# Side-chain edits in a nanobody modelled against ACR

The starting design was a nanobody (VHH) of 114 residues, directed at ACR from Pseudomonadota. All structures and effects described here were computed rather than measured, and real binding may differ.

Target sequence: MELALTADQRSEGLMYRREMAPDHGMLFDMERVAPAHFWMRNTYISLDIIFIEKNGRVATIAANTEPLSERMIGSGVPVRFVLELVAGTAAKIGLAPGDRVDHPVIAAAQ

Starting design: QVQLQESGGGLVQAGGSLRLSCAASGSVSSDDIMGWYRQAPGKQREFVAISTDTGIEYAGSVKGRFTISRDNAKNTVYLQMNSLEPEDTAVYYCNVMIGRLNYWGQGTQVTVSA

Co-folded model of the target and the binder:
Amino acid sequence: MELALTADQRSEGLMYRREMAPDHGMLFDMERVAPAHFWMRNTYISLDIIFIEKNGRVATIAANTEPLSERMIGSGVPVRFVLELVAGTAAKIGLAPGDRVDHPVIAAAQ
Amino acid sequence: QVQLQESGGGLVQAGGSLRLSCAASGSVSSDDIMGWYRQAPGKQREFVAISTDTGIEYAGSVKGRFTISRDNAKNTVYLQMNSLEPEDTAVYYCNVMIGRLNYWGQGTQVTVSA
Repeated sequence: MELALTADQRSEGLMYRREMAPDHGMLFDMERVAPAHFWMRNTYISLDIIFIEKNGRVATIAANTEPLSERMIGSGVPVRFVLELVAGTAAKIGLAPGDRVDHPVIAAAQ
Repeated sequence: QVQLQESGGGLVQAGGSLRLSCAASGSVSSDDIMGWYRQAPGKQREFVAISTDTGIEYAGSVKGRFTISRDNAKNTVYLQMNSLEPEDTAVYYCNVMIGRLNYWGQGTQVTVSA
């Protein structure tokens, strides 16, 4: 399945957005392989946060995250990329831990 | 934009203590996330501790022995490391996360001898 992804290094990410198109997402290159920690501060839409290893393998998925929550969401393991989608999208497209995400940004990092 | 300066690493005997410091310069606000990570030779970088304006988290392996603290007036985060064990030997890296952007320091070596 081909994902409609955009690479965006904006510091806000998806903060302050009141809505997002269902097929829109944001792919972040963390630039180093390390455990990642995110929160939903100032984030009004529910997201699926997908933690991705350097080789494109999905490590963990924090599905249906709570808008505006300041609870830290961690990858649990070292990752290189994070993909943020509208909540429910991972389930809809059958994306699960162990799957591989193909994207030019990920391929270029090999 | 953000520059991180770690200090305080060194050689210490098992059971000893060290205090790491990381001063951030540039556009860092009190509500940005600051933290510590470490990487031992031949291993992946692992989480140690993070500090936010609403809470603190520790890796299970350091909880009770390490304490993270933050001086927002100086944009500085500290890691007090007590009861050090040889397994704590690593390069310790400071991290600042602004939104989804990550800034890393160059690291400071901590070596714990038996």

Residues are numbered sequentially along each chain, not by an antibody scheme, and edits always refer to the binder.

The nanobody's framework lay along the target's R32 to H37 stretch and reached P78. From CDR1 and CDR2, I33, I50 and T52 covered the target's H37, W39 and M72, while D31 and D53 formed salt bridges with its R41. In CDR3, R100 rested on the target's F28 and F38, paired with E84, and hydrogen bonded to the backbone of S11 and W39. Each variant was built on the running best, initially this design.

## 1. D31Y, D53L and E57K

Together, D31Y in CDR1 and D53L and E57K in CDR2 greatly weakened predicted binding. Both aspartates had paired with the target's R41, whereas E57 only grazed its M72. The variant could not be placed reliably, plausibly because uncharged replacements cannot balance R41.

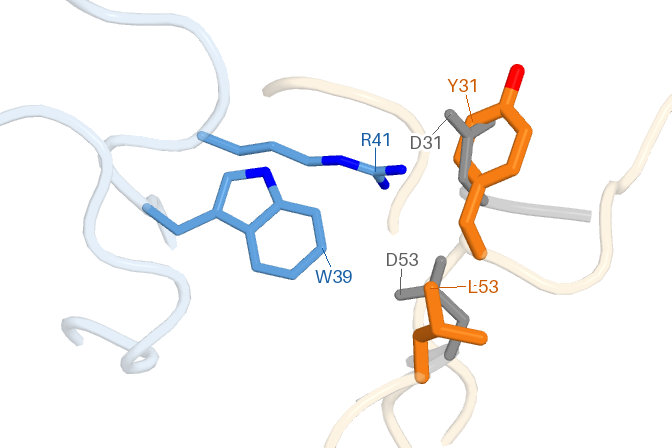
D31Y and D53L near the target's W39 and R41, with old side chains gray, new ones orange and target residues blue. In every panel, a dashed line is a polar contact in that particular model; the description keeps to bonds found in a majority of the models.

## 2. T54S, R100N and N102K

The outcome of T54S in CDR2 with R100N and N102K in CDR3 was a large loss of predicted binding. No dependable pose emerged. T54 and N102 had been peripheral, so suspicion fell on R100N: asparagine has neither the reach nor the charge to pair with the target's E84.

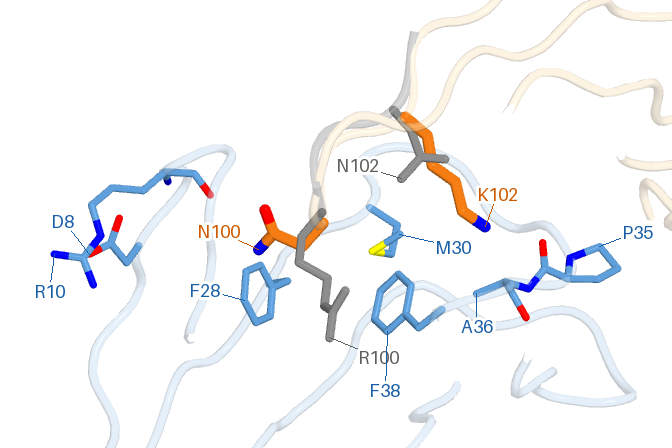
R100N and N102K, laid onto the earlier pose, near the target's F28, M30 and F38.

## 3. M97L and N102M

The variant with M97L and N102M, both in CDR3, was predicted to be a worse binder than the running best. M97 had lain against the target's H37 and F38, and N102 had brushed its M30. Branched leucine may fit differently from flexible methionine, but the pose was too uncertain to tell.

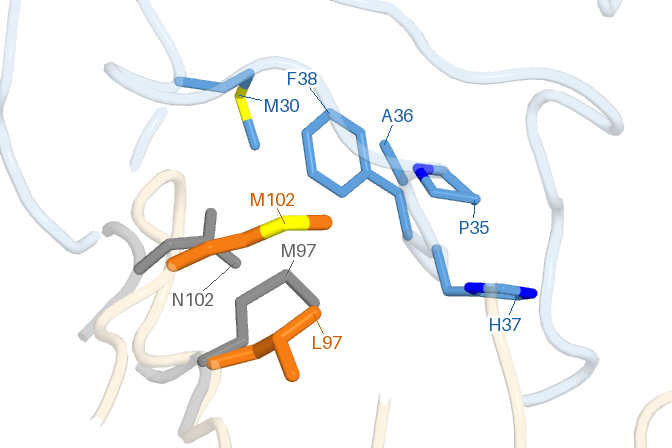
M97L and N102M, laid onto the earlier pose, near the target's M30, H37 and F38.

## 4. D53Y and R100Y

With D53Y in CDR2 and R100Y in CDR3, the modelled complex was likely far looser than with the running best. The original residues had formed salt bridges with the target's R41 and E84, respectively. Tyrosine can replace neither charge, which may explain why no clear pose was found.

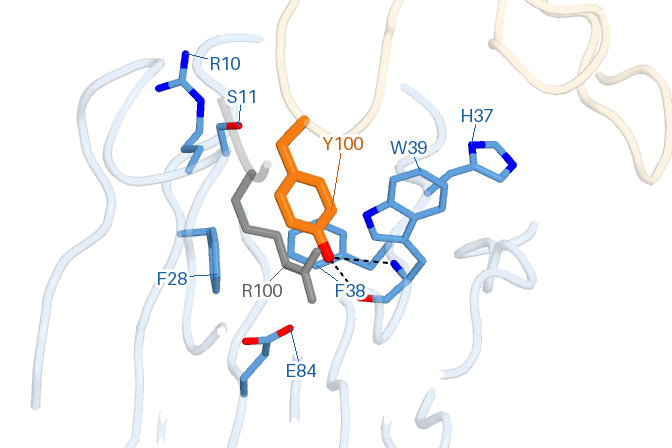
R100Y near the target's F28, F38 and E84.

## 5. T54V and G99K

T54V in CDR2 and G99K in CDR3 jointly strengthened predicted binding. Glycine had scarcely reached the target's S11 and M15; lysine lay against S11, E12 and M15 and formed a salt bridge with E12. Valine turned a glancing contact with the target's E70 into packing, although the binder's D31 lost its bridge to R41. Lysine's length and charge appeared to suit this acidic loop, but neither edit was tested alone. Both were carried into the new running best.

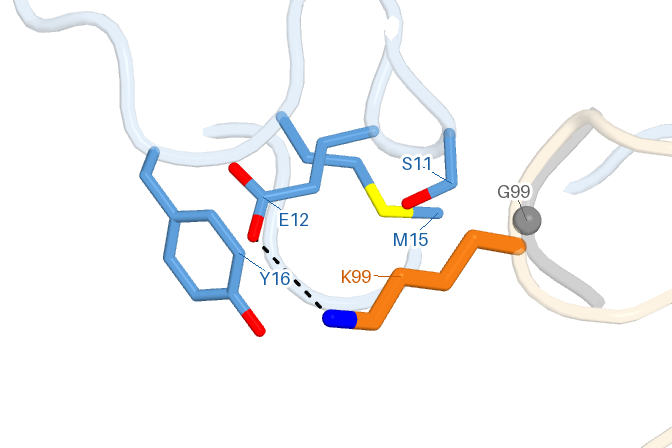
G99K beside the target's S11, E12 and M15.

## 6. E57H and L101Y

E57H in CDR2 with L101Y in CDR3 brought a large predicted loss of binding. E57 had lightly touched the target's H37 and M72, and L101 had rested on its S11. The variant had no reliable pose, and these modest earlier contacts did not explain the size of the loss.

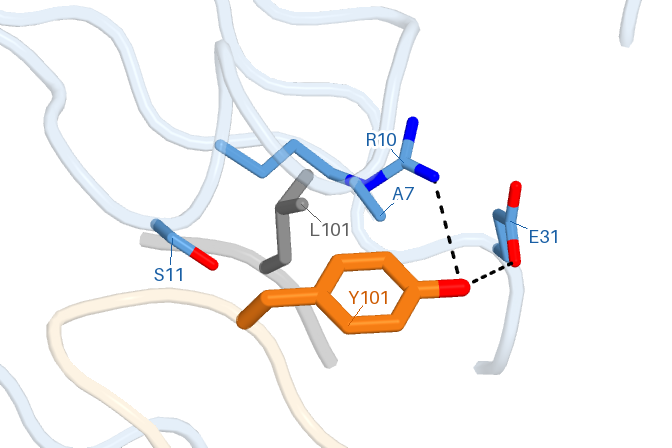
L101Y near the target's R10, S11 and E31.

## 7. M97I and R100L

The CDR3 variant M97I with R100L was expected to bind much worse than the running best. Its placement was uncertain. Both replacements could in principle pack against the target's F38, as their predecessors had, but leucine cannot reproduce arginine's bonds to E84 and the W39 backbone.

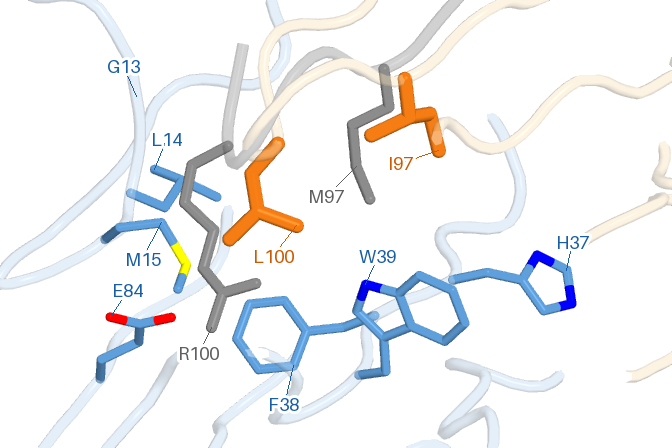
M97I and R100L near the target's H37, F38 and E84.

## 8. I50N, K99Q and N102H

The complex bearing I50N in CDR2 and K99Q and N102H in CDR3 was predicted to be far looser. The original residues had met the target's H37 and M72, its E12 loop, and its M30, respectively. No settled pose remained, perhaps because the edits removed both a hydrophobic side chain and the charge facing E12.

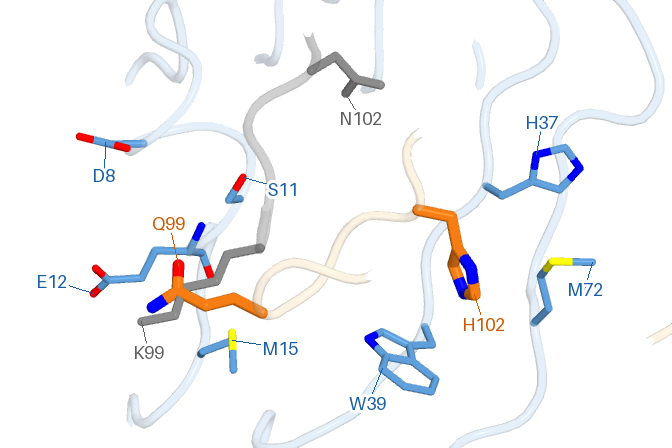
K99Q and N102H near the target's E12, M15 and H37.

## 9. M97R, K99N and N102F

The CDR3 edits M97R, K99N and N102F weakened computed binding. The nanobody adopted a different pose, with R97 on the target's W39 instead of H37 and F38. N99 hydrogen bonded to the target's S11 but lacked the E12 salt bridge. F102 left the target's M30 for H37, F38, W39 and M72, new contacts that apparently did not compensate for the rearrangement.

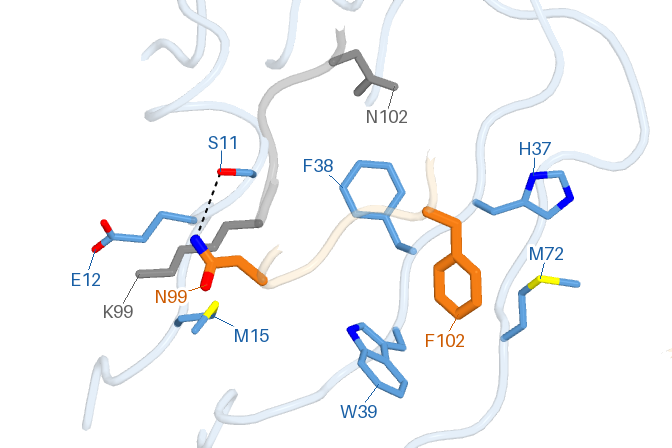
K99N and N102F with the target's S11, E12, H37 and W39.

## 10. M97Q, I98V and N102H

The outcome of M97Q, I98V and N102H, all in CDR3, was a predicted gain in binding. Glutamine exchanged methionine's packing on the target's H37 and F38 for a hydrogen bond to the H37 backbone, plausibly suiting an exposed strand edge. Position 98 still only grazed the target's S11, and histidine retained the contact with its M30. The binder's R100 also gained contact with the target's M15 and a hydrogen bond to T43, and its Y37 reached A34. No edit could be credited individually, and all three entered the running best.

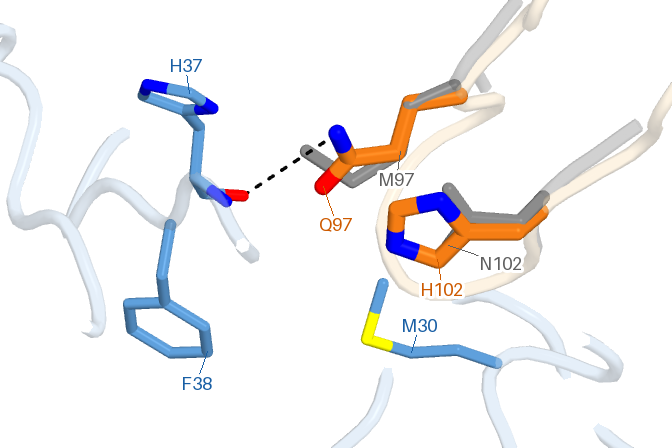
M97Q and N102H beside the target's M30, H37 and F38.

## 11. I50Q and H102W

With I50Q in CDR2 and H102W in CDR3, the variant was a poorer predicted binder than the running best. The pose shifted, and glutamine held no steady contact where isoleucine had covered the target's H37 and M72. Tryptophan moved from the target's M30 to H37, W39 and M72, much as phenylalanine had in variant 9. Large aromatics here may favor a competing arrangement.

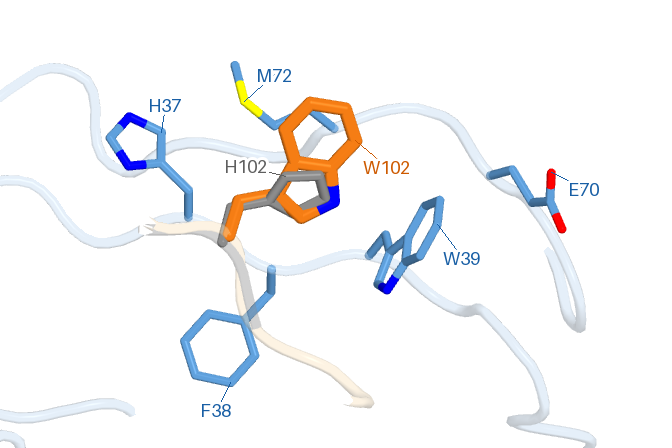
H102W near the target's H37, W39 and M72, with the old binder laid onto the new pose.

## 12. I33M, T52L and D53F

I33M in CDR1 with T52L and D53F in CDR2 gave a modelled complex that was likely much looser. I33 and T52 had packed against the target's W39, and D53 had paired with its R41. Reshaping this patch while removing the charge may explain the lack of a credible pose.

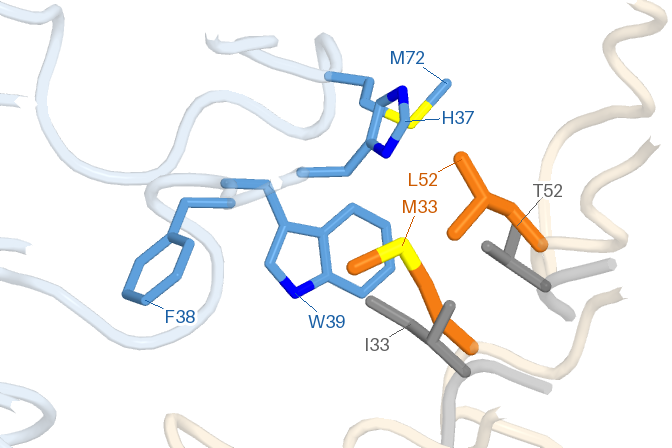
I33M and T52L near the target's W39 and M72.

## 13. D31W, I33H and R100G

D31W and I33H in CDR1, with R100G in CDR3, sharply weakened predicted binding. The variant could not be positioned with confidence. D31 had become marginal, but histidine put a polar ring where I33 had met the target's W39 and M72, and glycine removed all of R100's side-chain interactions.

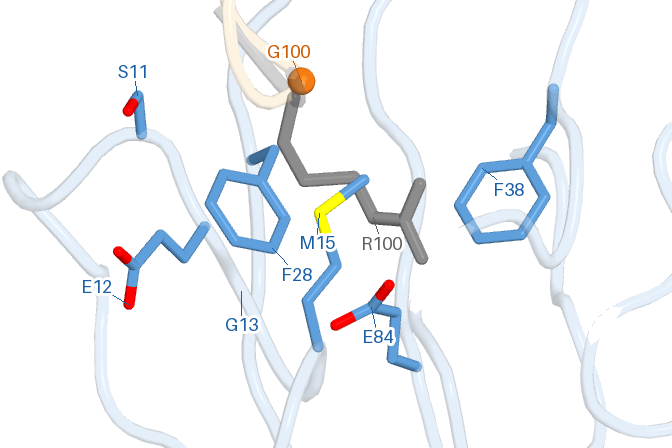
R100G, laid onto the earlier pose, near the target's F28, F38 and E84.

## 14. I33W and T52K

I33W in CDR1 and T52K in CDR2 produced a large loss of computed binding. Both positions still met the target's W39, and tryptophan kept M72 while adding H37 and F38. However, the binder's I50 lost the target's M72, and its V54 moved from E70 to W39. The extra bulk may have displaced these neighbours.

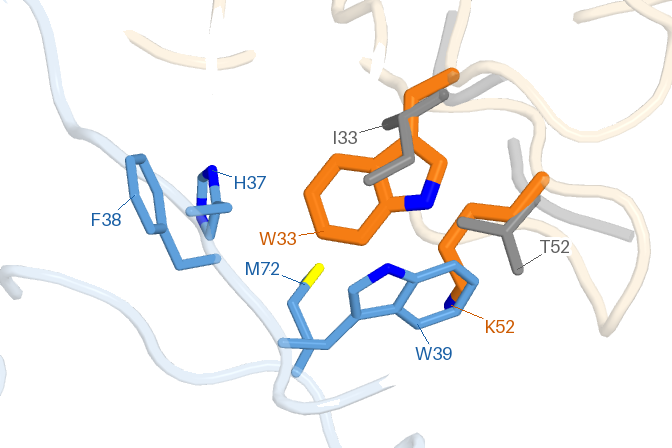
I33W and T52K against the target's H37, F38, W39 and M72.

## 15. T52S and H102M

The variant with T52S in CDR2 and H102M in CDR3 was predicted to bind far worse than the running best. Serine kept contact with the target's W39, and methionine with its M30. Elsewhere, the binder's R100 lost its bond to the target's T43, and framework contacts with R32 and A34 thinned. These small changes hardly accounted for so large a decline.

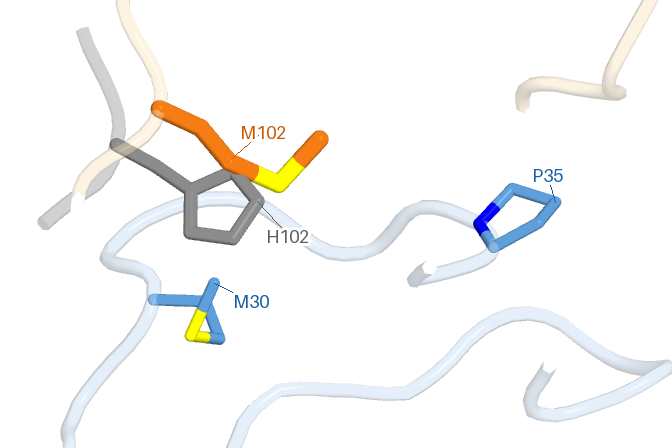
H102M beside the target's M30 and P35.

## 16. T52S and R100G

The complex with T52S in CDR2 and R100G in CDR3 was expected to be much looser. No trustworthy pose was obtained. Glycine left nothing to reach the target's F28, F38 or E84, although serine, smaller than the threonine on W39, had also appeared in the previous loss and may have contributed.

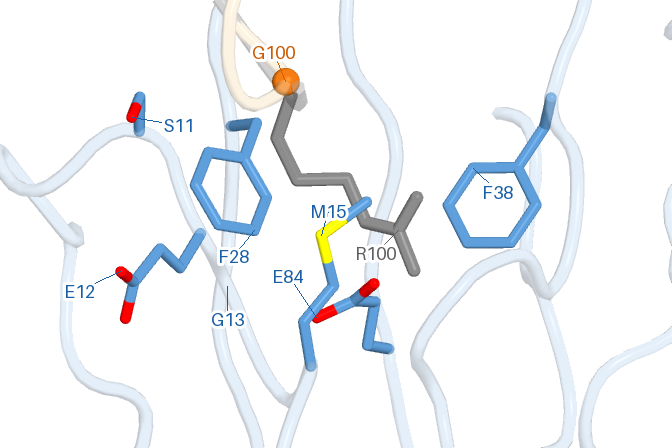
R100G, laid onto the earlier pose, near the target's S11, F38 and E84.

## 17. I33N, I50V and R100K

I33N in CDR1, I50V in CDR2 and R100K in CDR3 greatly reduced predicted binding. The pose was unresolved. Lysine preserved the charge but lacked the guanidinium group that had linked the target's W39, T43 and E84. Both isoleucines on the target's M72 changed too, so lysine's share was unknown.

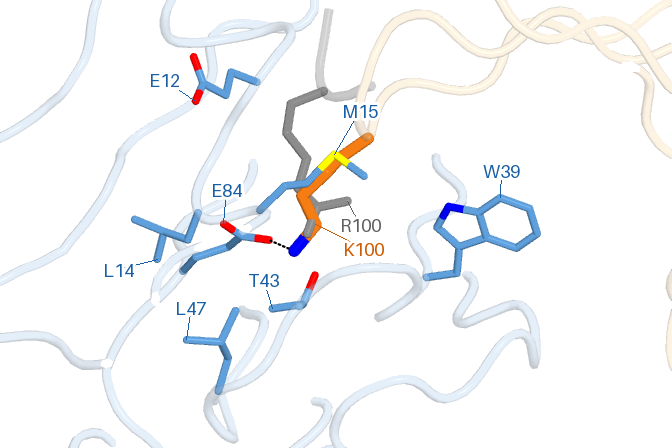
R100K near the target's W39, T43 and E84.

## 18. K99D and R100G

The outcome of K99D and R100G in CDR3 was a large predicted loss of binding. The positive charges paired with the target's E12 and E84 were both removed, and aspartate would be expected to repel E12. This offered a plausible reason for the absence of a reliable pose.

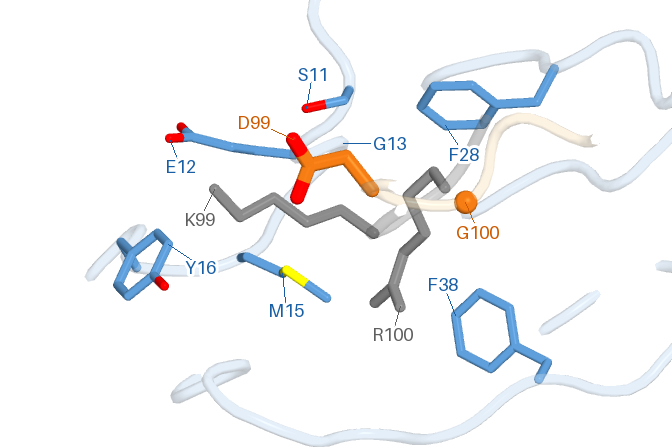
K99D and R100G, laid onto the earlier pose, near the target's E12, M15 and F38.

## The final design and what the target favors

The best design overall was variant 10, carrying T54V, M97Q, I98V, G99K and N102H. It was predicted to bind far better than the start, with moderate confidence in its interface.

Final design: QVQLQESGGGLVQAGGSLRLSCAASGSVSSDDIMGWYRQAPGKQREFVAISTDVGIEYAGSVKGRFTISRDNAKNTVYLQMNSLEPEDTAVYYCNVQVKRLHYWGQGTQVTVSA

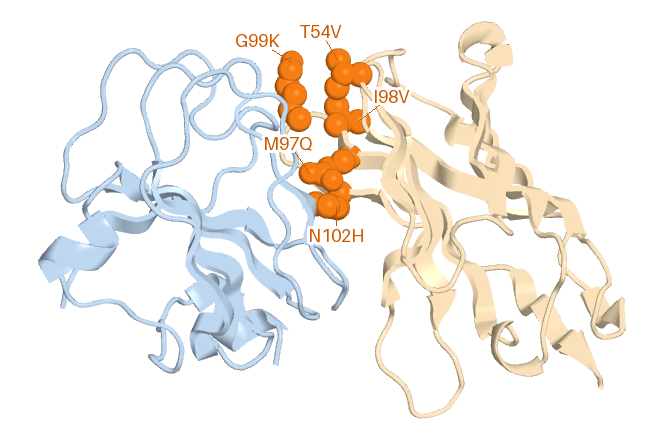
The final complex, with the target pale blue, the binder pale orange and side chains differing from the start as orange spheres.

Because edits always came in groups, preferences at single positions remain inferences. The predictions favored a positively charged CDR3, with K99 facing the target's E12 and R100 spanning its F28, F38, T43 and E84. Every variant that replaced R100 fared far worse. They also favored Q97 bonding to the target's H37 backbone, with H102 beside its M30.

Around the target's H37, W39 and M72, the preferred binder residues were the compact, branched I33, I50 and T52, flanked by an acidic D53 facing R41 and V54 on E70. The unedited framework residues Y37, R45, F47 and W104 covered the target's R32 to H37 stretch. The predictions argued against removing the charges at binder positions 53, 99 and 100, adding bulk at 33 and 52, introducing polar side chains at 50, or placing large aromatics at 102.